# Reviewing a nanobody against a SnoaL-like domain-containing protein

A helical histidine marks the site on this target, a SnoaL-like domain-containing protein, and both a phenylalanine and a leucine of the starting nanobody rest against it. Nearby lie a serine-bearing loop and a patch of aliphatic and aromatic side chains.

Target sequence: MREEIVEALAEVASALDRRDWEALGASFTDDAEGYSASGRDAIVAVVRAHLGGCGPSQHLLGNHRIEIDGDTARSLTYGRVHHVAADGDAVYECFGEYDDRWVRSPGGWRLTRRVFTVSYELGDRAVLQPG

Starting nanobody sequence: QLQLVESGGGLVQAGGSLRLSCTASGFTAAMGWFRQGPGKEREFVASINGNGGSTYYADSVKGRFTISRDNAKNTLYLQMNSLKSEDTAVYYCAANGLFGTVRTGRTVYWGKGTRVTVSS

Predicted structure:
Amino acid sequence: MREEIVEALAEVASALDRRDWEALGASFTDDAEGYSASGRDAIVAVVRAHLGGCGPSQHLLGNHRIEIDGDTARSLTYGRVHHVAADGDAVYECFGEYDDRWVRSPGGWRLTRRVFTVSYELGDRAVLQPG
Amino acid sequence: QLQLVESGGGLVQAGGSLRLSCTASGFTAAMGWFRQGPGKEREFVASINGNGGSTYYADSVKGRFTISRDNAKNTLYLQMNSLKSEDTAVYYCAANGLFGTVRTGRTVYWGKGTRVTVSS
Repeated sequence: MREEIVEALAEVASALDRRDWEALGASFTDDAEGYSASGRDAIVAVVRAHLGGCGPSQHLLGNHRIEIDGDTARSLTYGRVHHVAADGDAVYECFGEYDDRWVRSPGGWRLTRRVFTVSYELGDRAVLQPG
Repeated sequence: QLQLVESGGGLVQAGGSLRLSCTASGFTAAMGWFRQGPGKEREFVASINGNGGSTYYADSVKGRFTISRDNAKNTLYLQMNSLKSEDTAVYYCAANGLFGTVRTGRTVYWGKGTRVTVSS
């Protein structure tokens, strides 16, 4: 159902913002592609390396377009991601679109592929390069 | 700020080989190489994803160039074999962080470049 995909997207966004690496990993299939990496463990490693030392973030999602075909799905979702520096007032905000592919599993929908295409940025990109 | 520093450029005769290196000062995901020849626009050469699981090459260099990375040294390599005069260019290292796409050059960090000159 469409609402299940919307909830799965929110769970991924929440896991990213909470730095919950176990929950983030559970959202991907073992052989998923995303974040310029191949495989669940590599994806989590890339994300953790960039976000694990950063200050607070919020992934705000919207304008969902979802196509479901049996046990597979594709979603296009706007993402507005706000970041604040760990040690100051600098901010960085990234606007783009998640192009996501999903498979249904017993535990829910899991990402098989995630591509985020940046539309534009505001602020200081250095906020995303921890120390 | 993430910095990318290329090395290994130089003068080489056609048919020869060079190996370029690029060292990153911070975290990277995908990395790659672009080049800009005389009077030409910057063009994609090759890319490699963060864990080395996928590589991609421009048609003009397939079979002659090999991209690789050593994540322990935070270093990207380009082995260039069977060099042609058309390969003469400034070669730029590119990397993306959490966002961006190296293959398209969108939202990436750039090095200053290293010059490769292939003489006939």

The structures and the changes in binding described here all come from computation, with no measurement behind them. Residues are numbered sequentially along each chain, not by an antibody scheme. Every replacement is in the binder, and each mutant is built from and compared with the current lead, initially the starting nanobody.

## 1. R106N

Binder R106 donates a hydrogen bond to the backbone of target V118. Shortening it to asparagine is predicted to be strongly damaging, and the mutant has no reliable modelled pose. With the surrounding loop as it stands, the shorter side chain may be poorly placed to reach the target strand.

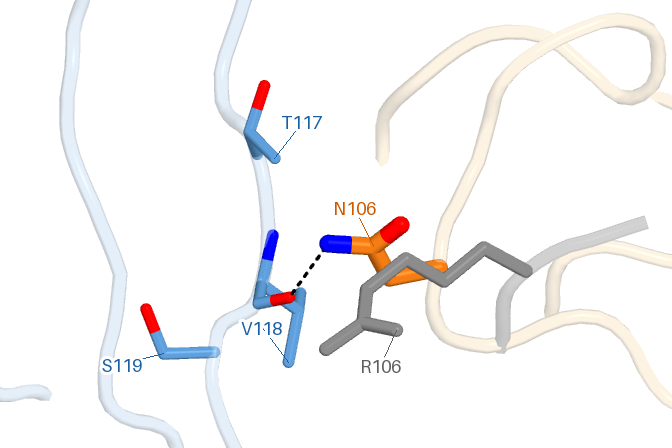
R106N is shown with the old side chain in gray, the new one in orange, and target T117, V118 and S119 in blue. Here and below, any dashes link polar atoms that lie close in one sampled model; the discussion ignores those that don't recur across predictions.

## 2. N49T, G50W and G97L

Binder N49 hydrogen-bonds to target S38, binder G50 pairs backbone to backbone with target S36, and binder G97 grazes target H50. Together the replacements are predicted to be severely damaging. No dependable complex emerges. A disturbed fit along the target's serine loop is plausible, but no single replacement can take the blame.

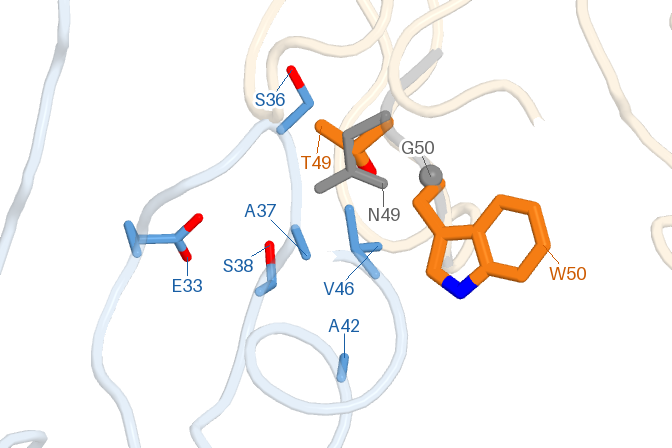
N49T and G50W are laid onto the earlier pose beside target S36, S38, A42 and V46.

## 3. A30L

Binder A30 makes only glancing contact with target S36. Leucine here is predicted to be highly damaging. The mutant cannot be placed with confidence, and the likely explanation is that this position has little room for a large, branched side chain.

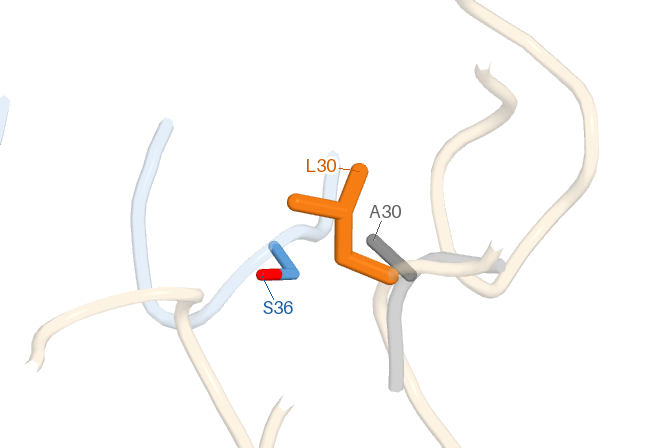
A30L is superimposed on the earlier pose next to target S36.

## 4. F99A

Binder F99 nestles among target V81, Y92, C94, F116, V118 and L128. Trimming it to alanine is predicted to be strongly damaging. There is no trustworthy pose to inspect, but a methyl group probably leaves most of this hydrophobic pocket unfilled.

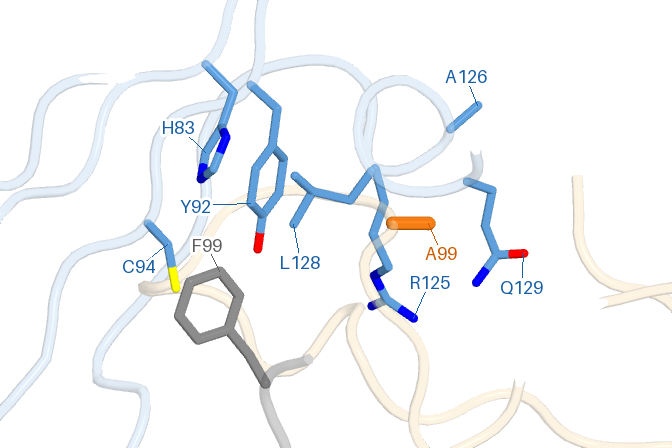
F99A is overlaid on the earlier pose among target H83, Y92, C94 and L128.

## 5. F99E

The same binder ring, seated against target Y92, F116 and their neighbours, now becomes glutamate. This is predicted to be severely damaging, and the complex is again left undefined. Glutamate is longer than alanine, but burying a carboxylate among nonpolar residues probably costs too much in lost hydration.

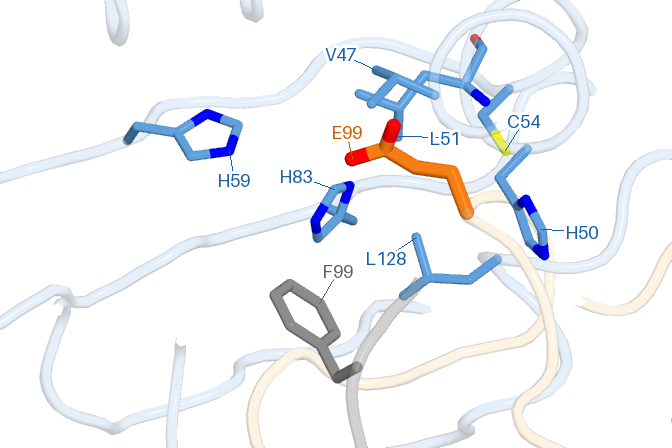
F99E is laid onto the earlier pose near target V47, H50, L51, H83 and L128.

## 6. T28I, G50L and N51D

Binder T28 has no lasting target contact, while G50 holds its backbone bond to target S36. Binder N51 hydrogen-bonds to the backbone of target S38 and leans on target A42. The combination is predicted to be damaging.

Binder I28 still finds no steady partner, and L50 keeps the backbone bond. Binder D51 only brushes target S38, and binder N49 loses its bond to that serine. New packing of binder A29 on target V46 and binder Y109 on target Q129 does not make up the difference. Aspartate lacks asparagine's side-chain donor, which may unsettle the polar network, although N51D is not tested alone.

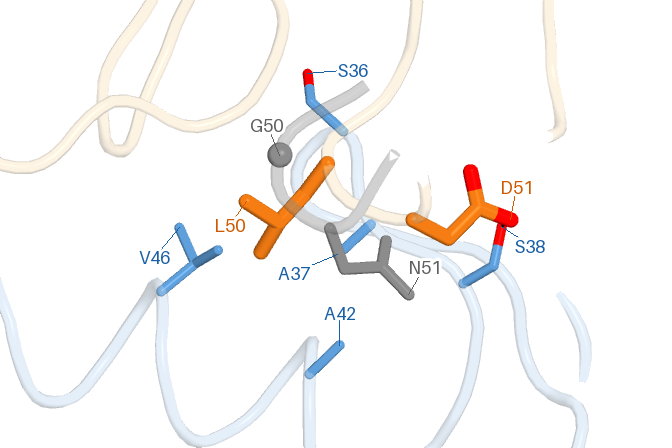
N51D and G50L appear with target S36, S38, A42 and V46.

## 7. F27H, S54N and L98W

Binder F27 lies against target A49, H50 and P130, with a backbone hydrogen bond to target Q129. Binder S54 skims target S38, and binder L98 fits among target Y35, V47, H50 and L51. This mutant is predicted to be highly damaging and yields no credible pose. Tryptophan may overfill the leucine's space, or the more polar histidine may pack less well than phenylalanine.

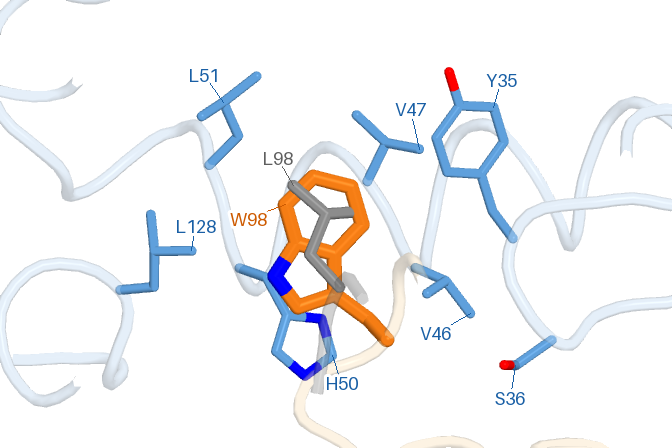
L98W is shown among target Y35, V47, H50 and L51.

## 8. T28R, N96Q and F99M

Binder T28 has no steady partner, N96 hydrogen-bonds to target S36, and binder F99 occupies the hydrophobic pocket. Replacing them together is predicted to be strongly damaging. No settled binding arrangement results. Glutamine may overshoot the serine, and flexible methionine may be a poor substitute for a flat ring, but these effects cannot be separated from that of the added arginine.

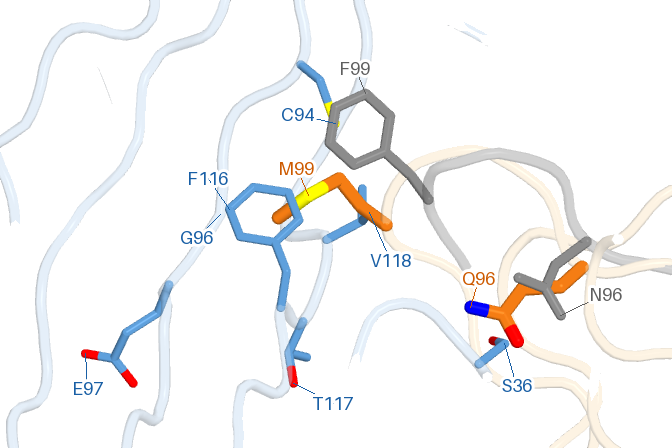
F99M and N96Q are overlaid on the earlier pose with target S36, C94, F116 and V118.

## 9. G53T and L98F

Binder G53 lightly touches target S38, and binder L98 sits between target Y35 and the helix carrying target H50. The pair of replacements is predicted to be severely damaging, leaving the pose uncertain. Both mutants with an aromatic residue at position 98 fare badly, which suggests a space shaped for leucine, though each carries other changes.

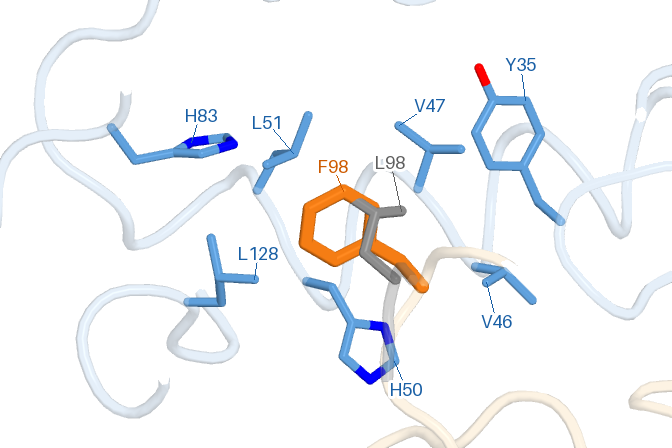
L98F appears beside target Y35, V47, H50 and L51.

## 10. N49I

The amide of binder N49 hydrogen-bonds to target S38. Isoleucine in its place is predicted to be strongly damaging. No reliable contacts can be read, but a branched hydrocarbon cannot supply that side-chain bond and probably suits the serine loop poorly.

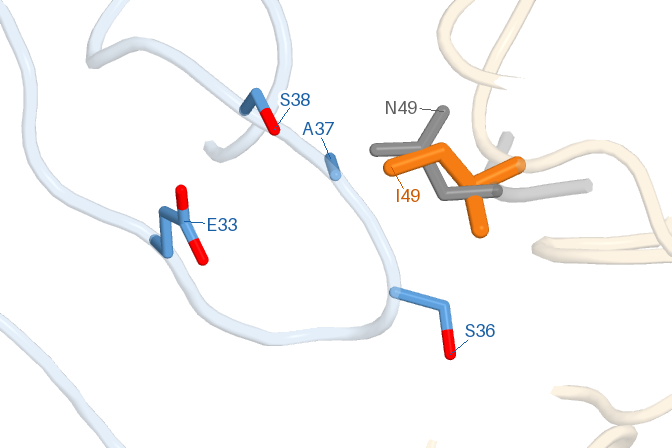
N49I is shown facing target E33, S36, A37 and S38.

## 11. R106I

Binder R106, bonded to the backbone of target V118, becomes isoleucine. The replacement is predicted to be highly damaging, so the starting nanobody is still the current lead. The mutant has no convincing pose. An exposed stretch of target backbone probably prefers a polar partner to a purely nonpolar one.

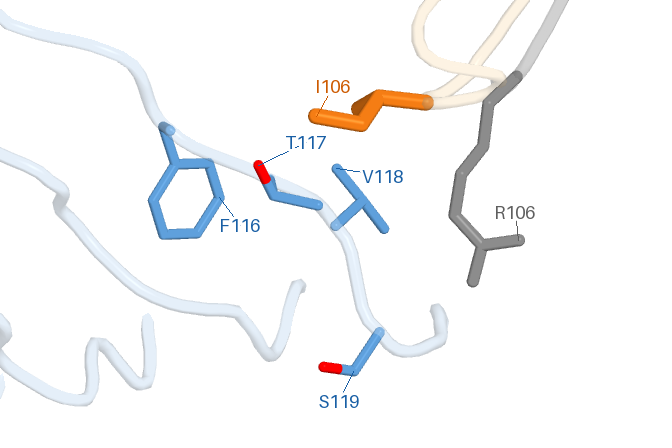
R106I is laid onto the earlier pose along target F116, T117, V118 and S119.

## 12. A30G

Binder A30, just within reach of target S36, loses its methyl group. This is predicted to be advantageous, and A30G enters the current lead. Binder G30 touches the serine just as lightly, so the contacts do not explain the gain. Taken with A30L, the result suggests that minimal bulk or extra backbone freedom helps here.

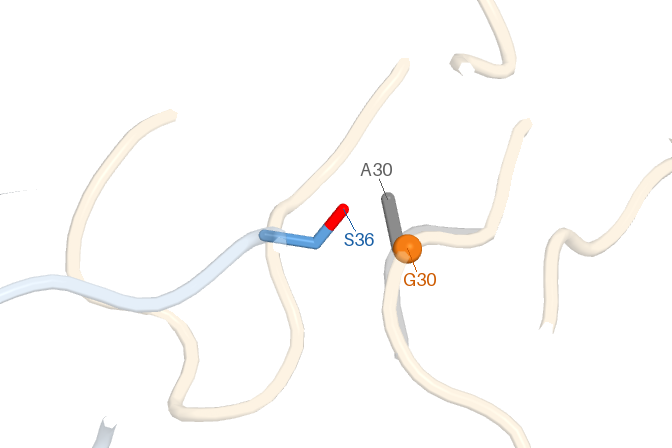
A30G is shown next to target S36.

## 13. F27P and G50W

In the current lead, binder F27 rests on target A49 and H50 and bonds through its backbone to target Q129. Binder G50 offers its backbone bond to target S36. The mutant is predicted to be strongly advantageous, and both replacements are carried forward.

Binder P27 contacts target H50 and P130 but gives up the bond to target Q129. Binder W50 keeps its backbone pairing and spreads its indole over target A42, A45 and V46. Covering these small nonpolar helix residues is the likeliest source of the gain, although proline's share is not isolated. G50W also appears in mutant 2, so its value apparently depends on the residues that accompany it.

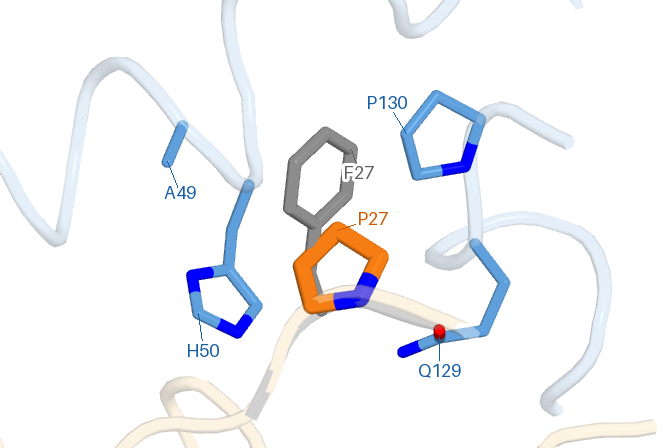
F27P appears with target A49, H50, Q129 and P130.

## 14. A29S, S54M and T101S

Binder A29 grazes target Y35, S36, V46 and H50. Binder S54 brushes target E33 and S38, and binder T101 has no persistent contact. These replacements are predicted to be severely damaging, and no well-defined complex remains. The light original contacts explain little, though a hydroxyl may fit badly in the close quarters of position 29, and methionine may be mismatched with the polar surface facing position 54.

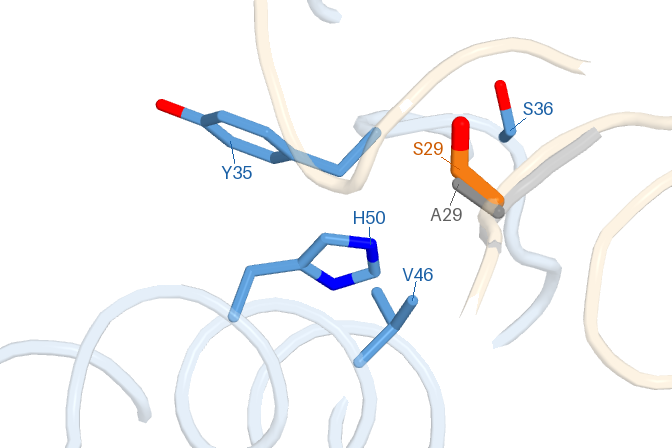
A29S is superimposed on the earlier pose among target Y35, S36, V46 and H50.

## 15. P27F, R106N and T107G

Binder P27 sits against target H50 and P130. Binder R106 now only skims target V118, while binder T107 packs against that valine. The combination is predicted to be advantageous and becomes the current lead.

The restored binder F27 covers target A49, H50 and P130 and regains the backbone bond to target Q129. Binder N106 lies against target T117 and V118 and hydrogen-bonds to the valine's backbone, while binder G107 lightly meets target V118 and R125. Elsewhere, binder S54 gains hydrogen bonds to target E33 and S38.

The contrast with R106N alone in mutant 1 points to context, and a neighbouring glycine may let the loop bring asparagine up to the strand. The return of phenylalanine also hints that tryptophan drives the gain in mutant 13. Neither idea is tested directly.

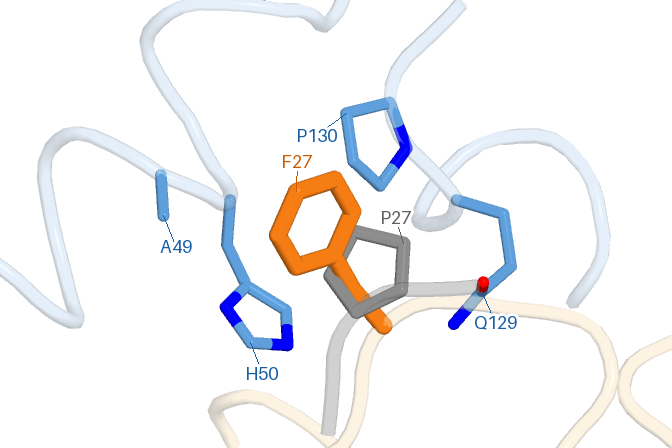
P27F is shown against target A49, H50, Q129 and P130.

## 16. T101W

Binder T101 now makes faint contact with target V115 and F116. Enlarging it to tryptophan is predicted to be damaging, and the replacement is dropped. Binder W101 does pack against target V115, and binder F99 gains contact with target H83, so the contacts do not account for the loss. The bulky ring may strain the loop or remain partly exposed.

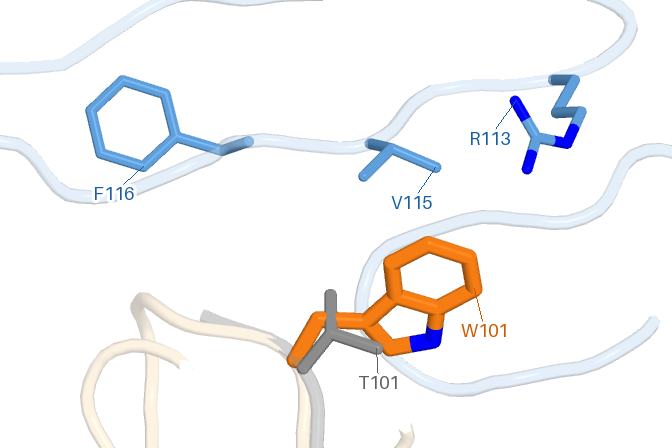
T101W appears beside target R113, V115 and F116.

## 17. A29Y, N51L and N106A

Binder A29 lightly touches target Y35, S36, V46 and H50. Binder N51 bonds to the backbone of target S38 and contacts target A42, while binder N106 engages target T117 and V118, including the latter's backbone. This mutant is predicted to be highly damaging, and the current lead stands. No pose is dependable. Removing both amides and crowding position 29 with tyrosine could each contribute.

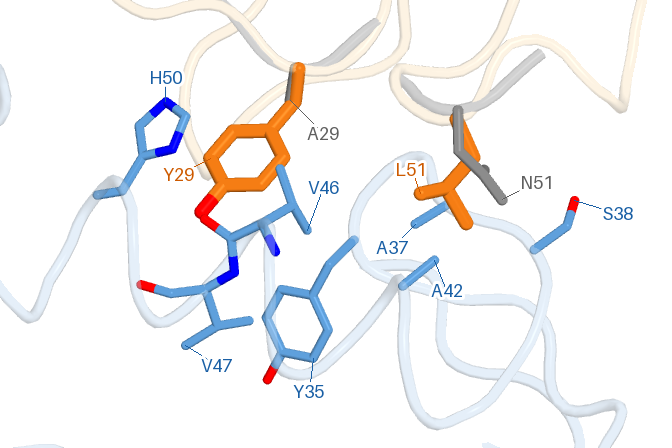
N51L and A29Y are laid onto the earlier pose near target Y35, S38, A42, V46 and H50.

## The resulting design and what the target favors

The best design is mutant 15, which differs from the start by A30G, G50W, R106N and T107G. Together these replacements are predicted to be strongly advantageous, and the interface is modelled with confidence.

Final nanobody sequence: QLQLVESGGGLVQAGGSLRLSCTASGFTAGMGWFRQGPGKEREFVASINWNGGSTYYADSVKGRFTISRDNAKNTLYLQMNSLKSEDTAVYYCAANGLFGTVRTGNGVYWGKGTRVTVSS

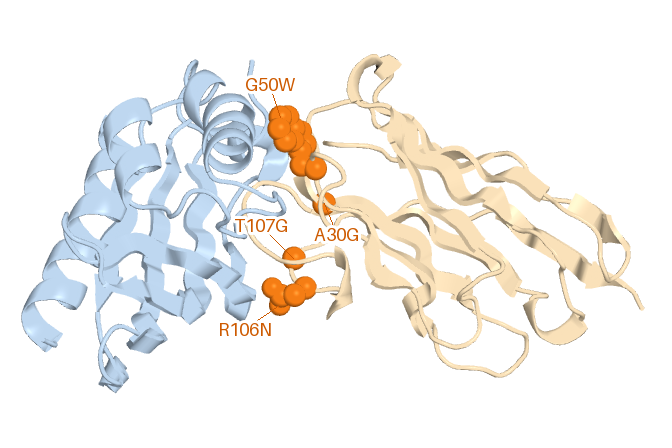
The whole final complex shows the target in pale blue and the binder in pale orange, with the side chains that differ from the start as orange spheres.

The predictions favor hydrophobic side chains matched to distinct parts of the target. Binder F99 fills the pocket around target Y92 and F116, and binder L98 fits between target Y35 and the adjacent helix. Binder W50 covers target A42, A45 and V46. Binder F27 lies over target H50 and P130, where proline is also accommodated in a design carrying W50.

Around these anchors, the predictions favor compact polar side chains. Binder N49, N51, S54 and N96 hydrogen-bond to the target loop spanning E33 to S38. Binder N106 meets the backbone of target V118, but it is favored only in the later setting that includes binder G107. At the rim, binder Q1 bonds to target D124, and the backbone of binder V108 and the ring of binder Y109 engage target R125.

Binder position 30 does best as glycine, and position 29 is probably best kept small. The predictions argue against shrinking or charging binder F99, putting nonpolar residues at binder positions 49 and 106, and adding bulk at 30 or 101, even when that bulk adds contact. Less directly, they also disfavor aromatic rings at binder position 98 and loss of the amide at 51.